# Reading antibody swaps against an acyl carrier protein

The target is an acyl carrier protein from Actinomycetes, or possibly one domain of it.

Target sequence: MNVHQATALFRRVLENPEVTAESDFFDAGGDSLLATRVLSAVARDHGVELTFEDFLLAPTPATLAGAVSAGAVSGGAVSGGAVPTGAVSGGAVSAGAVSDGAVSGGPR

The binder is an antibody Fv, with a heavy chain (HC) and a light chain (LC).

Starting design: VH: QVQLQESGPGLVKPSETLSLTCSISGVSIRLYVWSWIRQSPGKGLEWIGYIDVEGDAAYNPSLKSRLTISVDTSKNQFSLKITSVTAADTAVYYCASDTTVTEDDGGYWGQGTPVTVSS VL: EIVLTQSPATLSVSPGGRASLSCRASQSIQNSLSWYQQKPGQAPRLVIYGASNRATDISPRFSGSRSGTDFNLTISRMQSGDFAVYFCQQTNDDPYTFGQGTKLEIK

The predicted pose of the binder on its target:
């Protein structure tokens, strides 16, 4: 999914043609029901299953496109709650530095 | 009720510019990413490129140096230009929405318009 | 660029029969594969998107599946309106590409 597709998807689900790549889904009139429609469309079109929590961390078309592309690159095996444990900001966990339930690891 | 209609000259001379317009009705052009596709007996179906309403386009690399896709949101239209055409550009040209669908829409195509490149 | 290889080139099926059409991608495209039906003189019509999801108003007799880079379209209980040319398309990577088609004809 590219940013243009994600922006168009938000516009259709929200019925809001003024959405941009930086528009927050919820600020632009979204709710949890409409968010479910976005996540369902992503799963159907791209085979990437994002949780609602994943979407809350990526609530703009630009960030959603990034999250979907990251899931596609990892072969569709996105860790549920792609949350590095502890206080680390989300990041690539390709190294063994990610703690299971501990700090560090999953940055960015 | 969504309808896409291609329009433009059906005959273009070699070395000149092919110019087509897609008129969209029943939906705002802002709601989809839009594509041009062509079909010829020699190459089958070929994706030409897409554009969004912010004017960002992507082109098939085989044609990129000769292509311009543009959008006019005030007219609910987008267009295709191919410069320096040859007989290899003879095809039926389609405009279409992207295949990213919500539960109940998407995947719209025009009827197609034949273009012949001939002296 | 990603090559989509369709097989067979032509498939003959009796009315009421079952057809299975193949599309193989030259590299991973995830589920970003669509199937189109085209009848003479008409635009392609979307049948399947996301490898396995039926487009709007498409009969449940049409089914799509994926195994790795191998994709299949299955049509059960073939009706007269199902005899057409079928194309696969990938939209995972630019440039988007199509297969060369499978002609599904009456046996």
């Amino acid at each position: 999914m590219n940013v243009h597709q994600a922006t168009a998807l938000f516009r259709r689900v929200l019925e809001n043609p003024e959405v941009t790549a930086e528009s927050d889904f919820f600020d632009a009139g979204g709710d949890s029901l409409l968010a479910t429609r976005v996540l369902s469309a992503v799963a159907r079109d791209h085979g990437v299953e994002l949780t609602f929590e994943d979407f809350l961390l990526a609530p703009t078309p630009a960030t959603l496109a990034g999250a979907v592309s990251a899931g596609a690159v990892s072969g569709g095996a996105v860790s549920g709650g792609a949350v590095p444990t502890g206080a680390v900001s989300g990041g690539a966990v390709s190294a063994g530095a990610v703690s299971d339930g501990a700090v560090s690891g999953g940055p960015r | 009720q969504v309808q896409l209609q291609e329009s433009g000259p059906g005959l273009v001379k070699p070395s000149e510019t092919l110019s087509l317009t897609c008129s969209i009705s029943g939906v705002s052009i802002r709601l989809y990413v839009w594509s041009w596709i062509r079909q010829s007996p020699g190459k089958g179906l070929e994706w030409i490129g897409y554009i969004d309403v912010e004017g960002d386009a992507a082109y098939n690399p085989s044609l990129k140096s000769r292509l311009t896709i543009s959008v006019d949101t005030s007219k609910n239209q987008f267009s295709l230009k191919i410069t320096s055409v040859t007989a290899a550009d003879t095809a039926v040209y389609y405009c279409a929405s992207d295949t990213t669908v919500t539960e109940d829409d998407g995947g719209y195509w025009g009827q197609g318009t034949p273009v012949t490149v001939s002296s | 660029e990603i090559v989509l290889t369709q097989s067979p080139a032509t498939l003959s099926v009796s009315p009421g029969g079952r057809a299975s059409l193949s599309c193989r991608a030259s590299q991973s495209i995830q589920n970003s594969l669509s199937w189109y039906q085209q009848k003479p003189g008409q635009a392609p019509r979307l049948v399947i998107y996301g490898a396995s999801n039926r487009a709007t108003d498409i009969s449940p007799r049409f089914s799509g599946s994926r195994s790795g880079t191998d994709f299949n379209l299955t049509i059960s209980r073939m009706q007269s309106g199902d005899f057409a040319v079928y194309f696969c398309q990938q939209t995972n990577d630019d440039p988007y590409t199509f297969g060369q088609g499978t002609k599904l004809e009456i046996k």

Numbering runs sequentially along each chain. Binder residues carry HC or LC, and all others belong to the target.

The site spans the N-terminus, the helix bearing His4, Gln5, Arg11 and Arg12, the loop around Pro17, and a helical patch including Arg44 and Asp45. All structures and binding effects here are a model's plausible estimates, and none has been measured. Each mutant is compared with the parent, the best design so far.

## 1. HC Tyr32, LC Tyr49 and LC Tyr96

Q: What happens when HC p.Tyr32Pro, LC p.Tyr49Pro and LC p.Tyr96Leu replace three tyrosines?

A: The mutant is predicted to bind worse. In the parent, HC Tyr32 rests against Arg12, LC Tyr49 hydrogen-bonds to Arg44, and LC Tyr96 hydrogen-bonds to Gln5. The mutant cannot be placed reliably. Lost rings and proline's backbone constraints could both contribute, but the swaps cannot be judged separately.

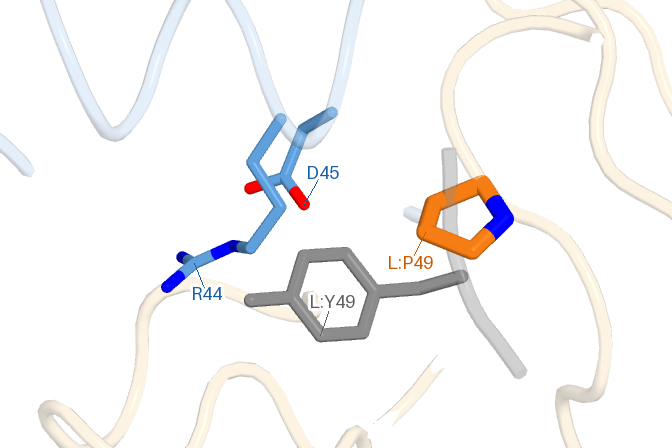
LC p.Tyr49Pro beside Arg44 and Asp45, with the old side chain gray, the new one orange and target residues blue. Each close-up shows one of several predicted models, with close polar atoms joined by dashes; a bond that most other predictions lack is treated as absent in the text.

## 2. HC Arg30, HC Leu31 and LC Asn53

Q: How do HC p.Arg30Met and HC p.Leu31Ser in CDR-H1 fare with LC p.Asn53Gln in CDR-L2?

A: Together they are predicted to diminish binding. HC Met30 keeps Pro17 contact and removes a charge near Arg11, but loses the backbone hydrogen bond there. HC Ser31 holds Arg12 but no longer covers Arg11, and LC Gln53 only grazes Arg44, dropping the bond to its backbone. The binder shifts, and a new bond from LC Tyr96 to Asn2 apparently fails to compensate.

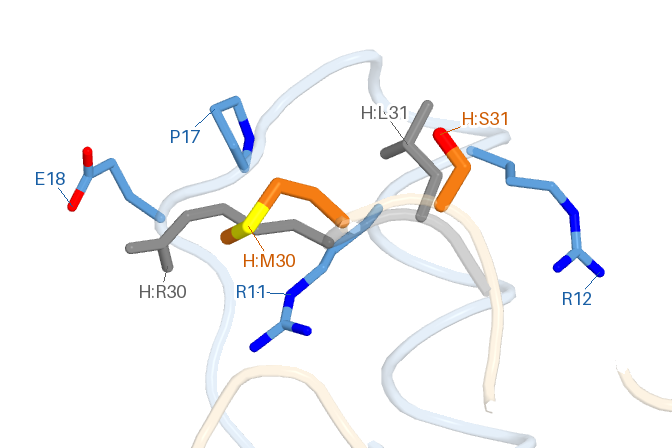
HC p.Leu31Ser and HC p.Arg30Met with Arg11, Arg12, Pro17 and Glu18.

## 3. HC Glu54

Q: What does HC p.Glu54Met do in CDR-H2?

A: It is predicted to make binding worse. The glutamate forms a salt bridge with Arg11, which neutral methionine cannot supply. No dependable pose emerges, suggesting that this charge pair helps position the binder.

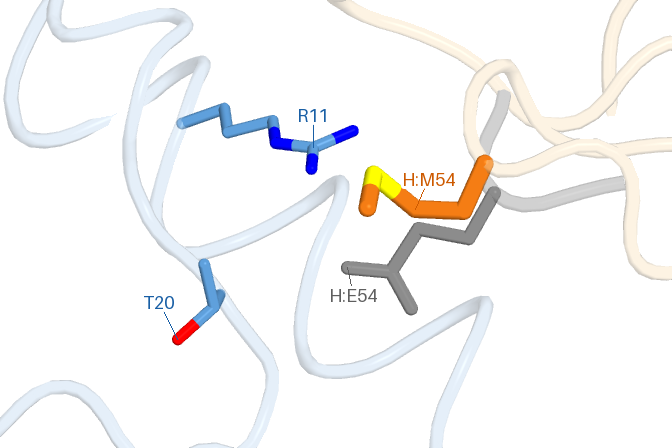
HC p.Glu54Met near Arg11 and Thr20.

## 4. HC Thr100, HC Glu103 and LC Gln30

Q: What follows from HC p.Thr100Ile and HC p.Glu103Asp in CDR-H3, plus LC p.Gln30Asn in CDR-L1?

A: This mutant is predicted to bind better and becomes the parent. HC Thr100 only brushes Arg12 and Asp45, whereas the larger, nonpolar isoleucine packs against Gln5 and Asp45, with a backbone hydrogen bond to Arg12. HC Asp103 turns a marginal contact with Arg37 into a salt bridge, HC Thr102 gains a bond to Arg12, and LC Asn30 retains Ala72 contact. A closer-fitting CDR-H3 is a plausible cause, though no swap is isolated.

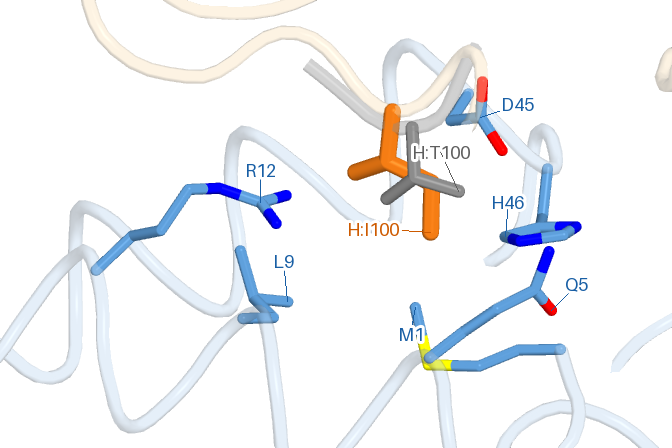
HC p.Thr100Ile among Met1, Gln5, Leu9, Arg12, Asp45 and His46.

## 5. HC Tyr32, LC Gly50 and LC Tyr96

Q: What comes of combining HC p.Tyr32Ile, LC p.Gly50Ala and LC p.Tyr96Gln?

A: Predicted binding is far worse. The rings that meet Arg12 and Gln5 are gone, and a methyl group appears where LC Gly50 skims Arg44 and Asp45. Lost contacts or crowding could be responsible, but the pose is too uncertain to tell.

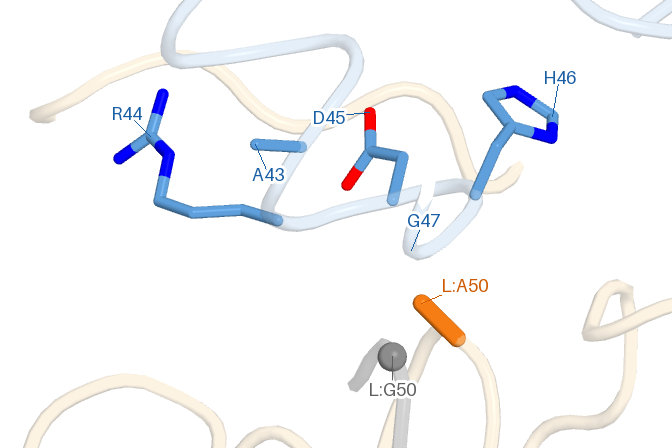
LC p.Gly50Ala beside Ala43, Arg44, Asp45, His46 and Gly47.

## 6. LC Asp94

Q: How does LC p.Asp94Gly in CDR-L3 affect the design?

A: The swap is predicted to diminish binding. Neither residue touches the target consistently, yet the binder moves, and Arg12 loses its salt bridge with HC Asp98 and its hydrogen bonds with HC Ile100 and HC Thr102. Glycine's flexibility may unsettle the neighbouring loops.

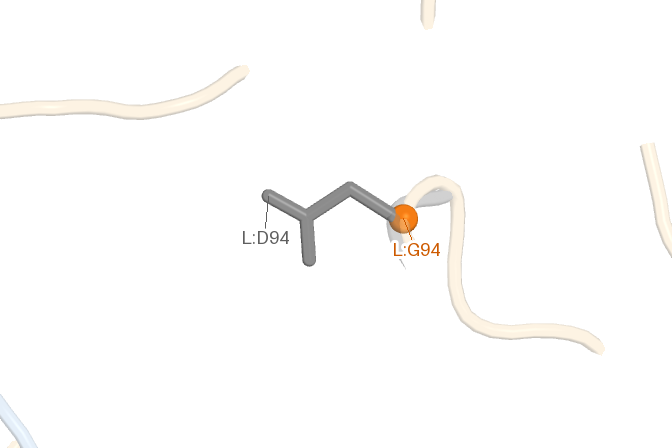
LC p.Asp94Gly, with the old binder laid onto the new pose and no target residue near enough to draw.

## 7. LC Asn30

Q: What is the effect of LC p.Asn30Ser in CDR-L1?

A: Predicted binding stays about the same, and the parent is kept. Serine trades packing against Ala72 for a hydrogen bond to the His46 backbone. This position seems to accept different polar side chains.

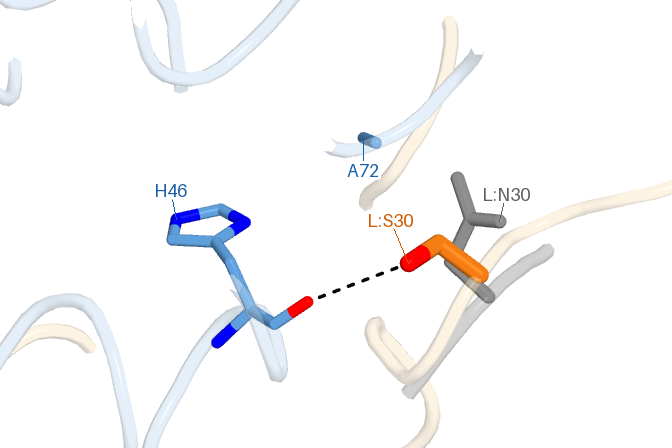
LC p.Asn30Ser with His46 and Ala72.

## 8. LC Asn92

Q: What happens when LC p.Asn92Gln lengthens a CDR-L3 side chain?

A: The mutant is predicted to bind worse. Asparagine has no lasting target contact, and glutamine just reaches Ala72. Meanwhile, HC Asp98, HC Ile100 and HC Thr102 again lose their bonds to Arg12. Local contacts do not explain this distant effect.

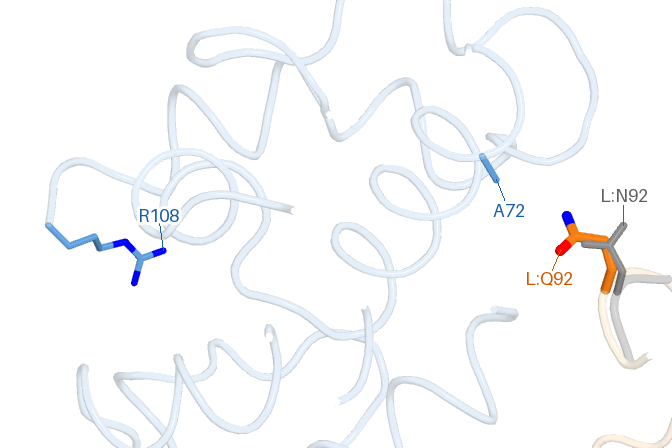
LC p.Asn92Gln with Ala72 and Arg108.

## 9. HC Tyr50, HC Val101 and HC Thr102

Q: How does HC p.Tyr50Met in CDR-H2 fare with HC p.Val101Tyr and HC p.Thr102Tyr in CDR-H3?

A: The trio is predicted to leave binding roughly unchanged and is not kept. As the pose shifts, HC Tyr101 gains a backbone hydrogen bond with Asp45, and HC Tyr102 spreads over Leu9, Arg12, Val13 and Arg37. However, the hydrogen bonds from HC Tyr50 to Asn2 and HC Thr102 to Arg12 disappear, as does the salt bridge to Arg37. Gains and losses may cancel.

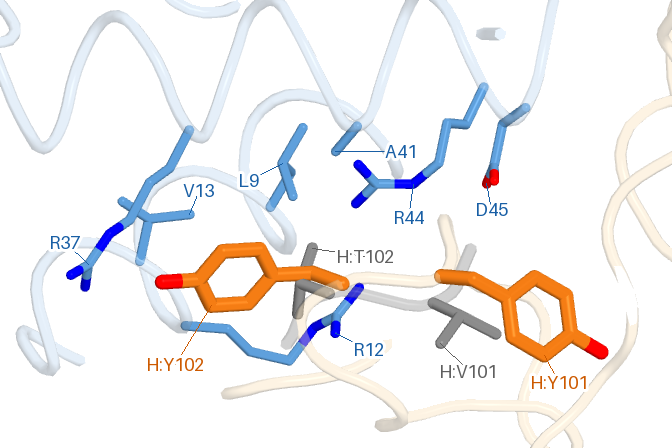
HC p.Thr102Tyr and HC p.Val101Tyr among Leu9, Arg12, Val13, Arg37, Ala41, Arg44 and Asp45.

## 10. HC Val53

Q: What does HC p.Val53Ser do in CDR-H2?

A: It is predicted to boost binding, and this mutant becomes the parent. Valine hardly contacts Arg11, while serine hydrogen-bonds to it. A small hydroxyl probably suits this charged neighbour better than a nonpolar branch. The gain comes even though HC Asp98 loses its salt bridge with Arg12, so that bridge appears dispensable.

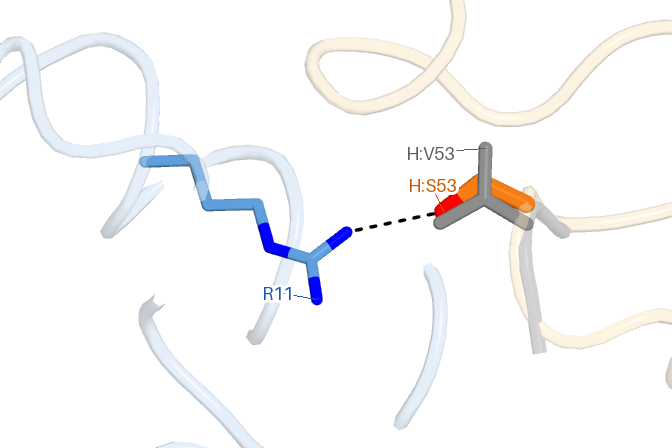
HC p.Val53Ser beside Arg11.

## 11. LC Tyr49

Q: What follows from the framework swap LC p.Tyr49Arg?

A: The mutant is predicted to bind far worse. Tyrosine lies against Arg44 and Asp45 and hydrogen-bonds to the former. Arginine makes a salt bridge with Asp45 but brings positive charge close to Arg44, and HC Asp103 loses its bridge to Arg37. Repulsion and the missing ring probably outweigh the new pairing.

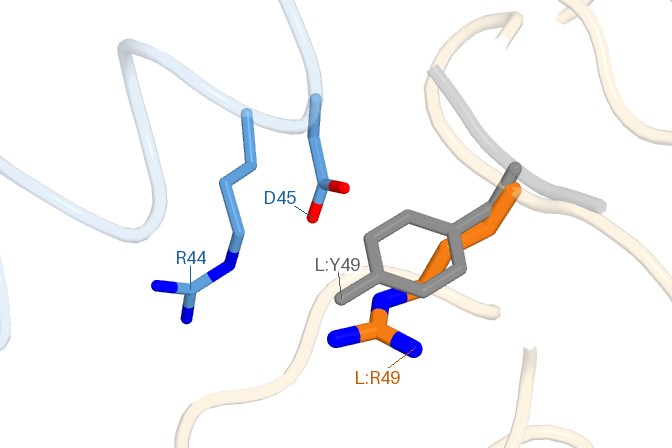
LC p.Tyr49Arg with Arg44 and Asp45.

## 12. LC Asn53

Q: How does LC p.Asn53Trp in CDR-L2 fare?

A: Little changes in predicted binding, so the parent stays. Tryptophan still packs against Arg44 but gives up asparagine's hydrogen bond to its backbone. Elsewhere, LC Ser32 gains a bond to the Asp45 backbone and HC Arg30 settles against Arg11, which may offset the loss.

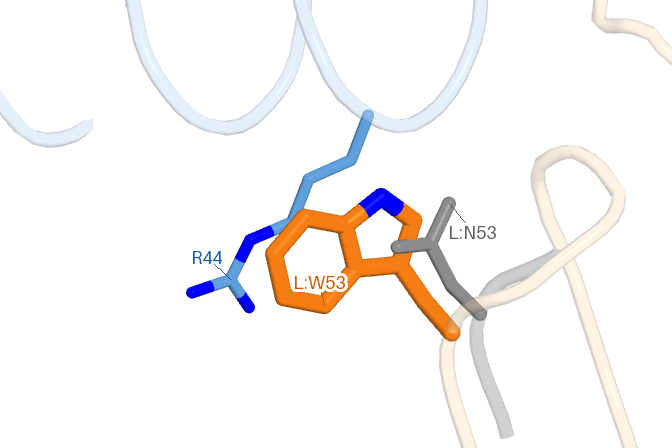
LC p.Asn53Trp beside Arg44.

## 13. HC Glu54

Q: What happens when HC p.Glu54Asp shortens this CDR-H2 side chain?

A: The mutant is predicted to bind about as well as the parent and is not adopted. Aspartate preserves the salt bridge with Arg11. Read alongside the methionine mutant, this suggests that negative charge matters more here than length.

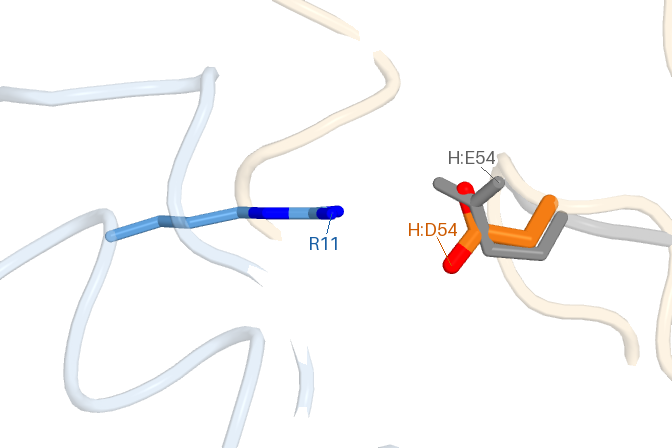
HC p.Glu54Asp beside Arg11.

## 14. HC Leu31

Q: What is the effect of HC p.Leu31Lys in CDR-H1?

A: It is predicted to diminish binding sharply. Leucine nestles against Arg11 and Arg12, with a backbone hydrogen bond to the latter. The lysine mutant yields no trustworthy pose. A positive charge beside two arginines is a likely cause.

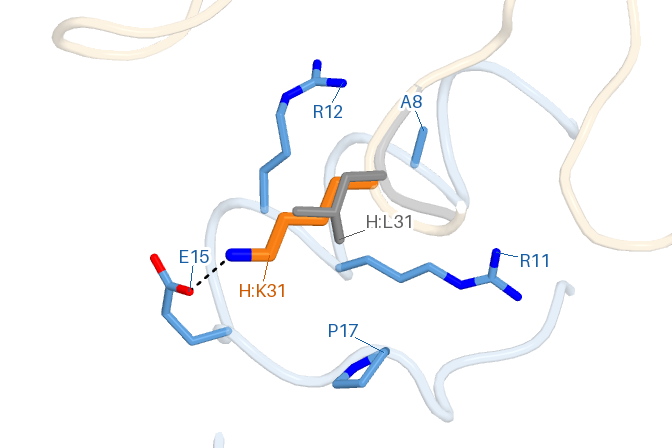
HC p.Leu31Lys with Ala8, Arg11, Arg12, Glu15 and Pro17.

## 15. LC Tyr96

Q: What does LC p.Tyr96Arg do in CDR-L3?

A: Predicted binding is much worse. The hydrogen bond to Gln5 gives way to glancing contacts with Asn2 and Gln5. LC Tyr49 also stops packing against Arg44, although HC Asp103 gains a salt bridge there. Tyrosine's rigid ring may present its hydroxyl to Gln5 in a way that flexible, charged arginine cannot match.

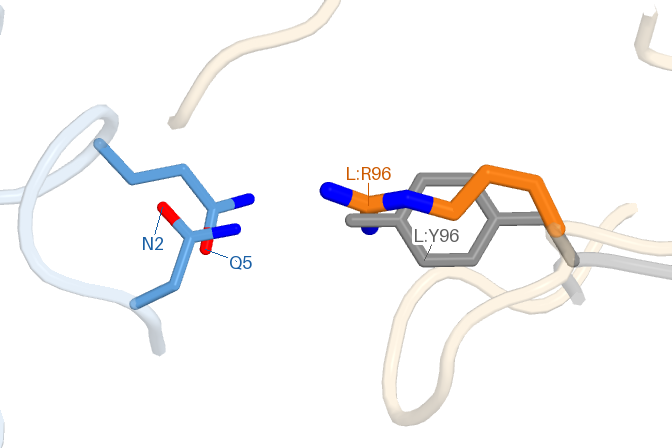
LC p.Tyr96Arg near Asn2 and Gln5.

## 16. HC Leu31

Q: What is the effect of HC p.Leu31Phe in CDR-H1?

A: The mutant is predicted to bind better and becomes the parent. Phenylalanine keeps leucine's contacts with Arg11 and Arg12, including the backbone hydrogen bond, and extends to Glu15 and Pro17. LC Tyr49 loses its packing against Arg44, evidently at tolerable cost. A broad, uncharged ring seems to suit this arginine-lined surface, consistent with the poorer serine and lysine mutants.

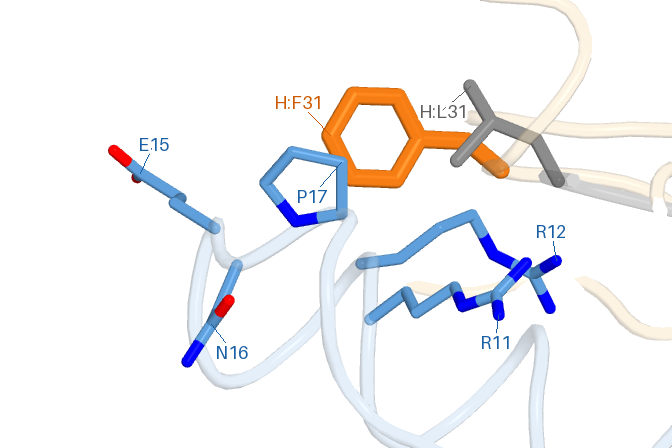
HC p.Leu31Phe with Arg11, Arg12, Glu15, Asn16 and Pro17.

## 17. HC Thr102

Q: How does HC p.Thr102Val in CDR-H3 fare?

A: Binding is predicted to be essentially unchanged, and the parent stands. By now the threonine only skims Leu9, Arg12, Ala41 and Arg44, and similarly shaped valine sits just as loosely. HC Asp98 regains its bridge to Arg12 and LC Tyr49 its packing against Arg44, without a clear benefit.

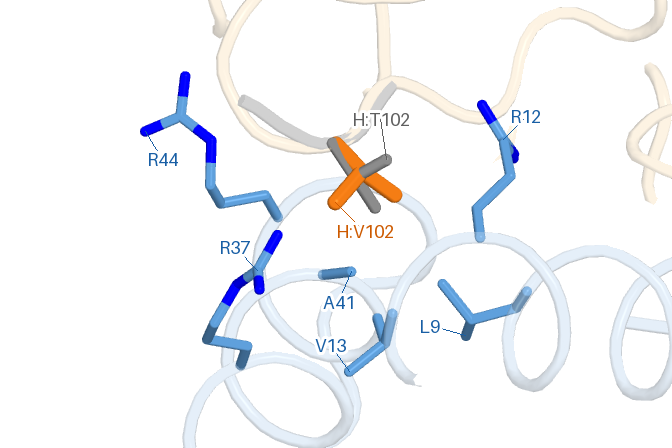
HC p.Thr102Val among Leu9, Arg12, Val13, Arg37, Ala41 and Arg44.

## The resulting design

Mutant 16 is the best overall and is predicted to bind far better than the start, with a confidently modelled interface. It carries HC p.Leu31Phe, HC p.Val53Ser, HC p.Thr100Ile, HC p.Glu103Asp and LC p.Gln30Asn.

Final design: VH: QVQLQESGPGLVKPSETLSLTCSISGVSIRFYVWSWIRQSPGKGLEWIGYIDSEGDAAYNPSLKSRLTISVDTSKNQFSLKITSVTAADTAVYYCASDTIVTDDDGGYWGQGTPVTVSS VL: EIVLTQSPATLSVSPGGRASLSCRASQSINNSLSWYQQKPGQAPRLVIYGASNRATDISPRFSGSRSGTDFNLTISRMQSGDFAVYFCQQTNDDPYTFGQGTKLEIK

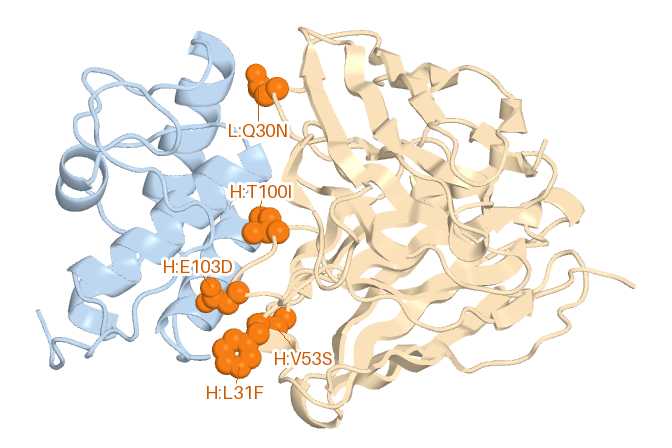
The whole final complex, with the target pale blue, the binder pale orange and side chains that differ from the start as orange spheres.

## What this target wants

Around Arg11 and Arg12, the predictions favor an uncharged aromatic at HC 31, a small hydroxyl at HC 53 and either acid at HC 54. Nonpolar HC Ile100 spans Met1, Gln5 and Asp45, with a backbone bond to Arg12, though its benefit is seen only alongside other swaps. HC Val33, HC Tyr50 and HC Asp52 cover Asn2, His4 and Gln5.

They also favor keeping tyrosine at LC 49, facing Arg44 and Asp45, and at LC 96, facing Gln5. HC Tyr32, against Arg12, looks worth retaining but is never tested alone. LC 30, LC 53 and HC 102 appear more tolerant.

The predictions disfavor adding positive charge at HC 31, LC 49 or LC 96, and removing the acid at HC 54. They also counsel care at LC 92 and LC 94, where swaps disturb the interface from positions with little or no target contact.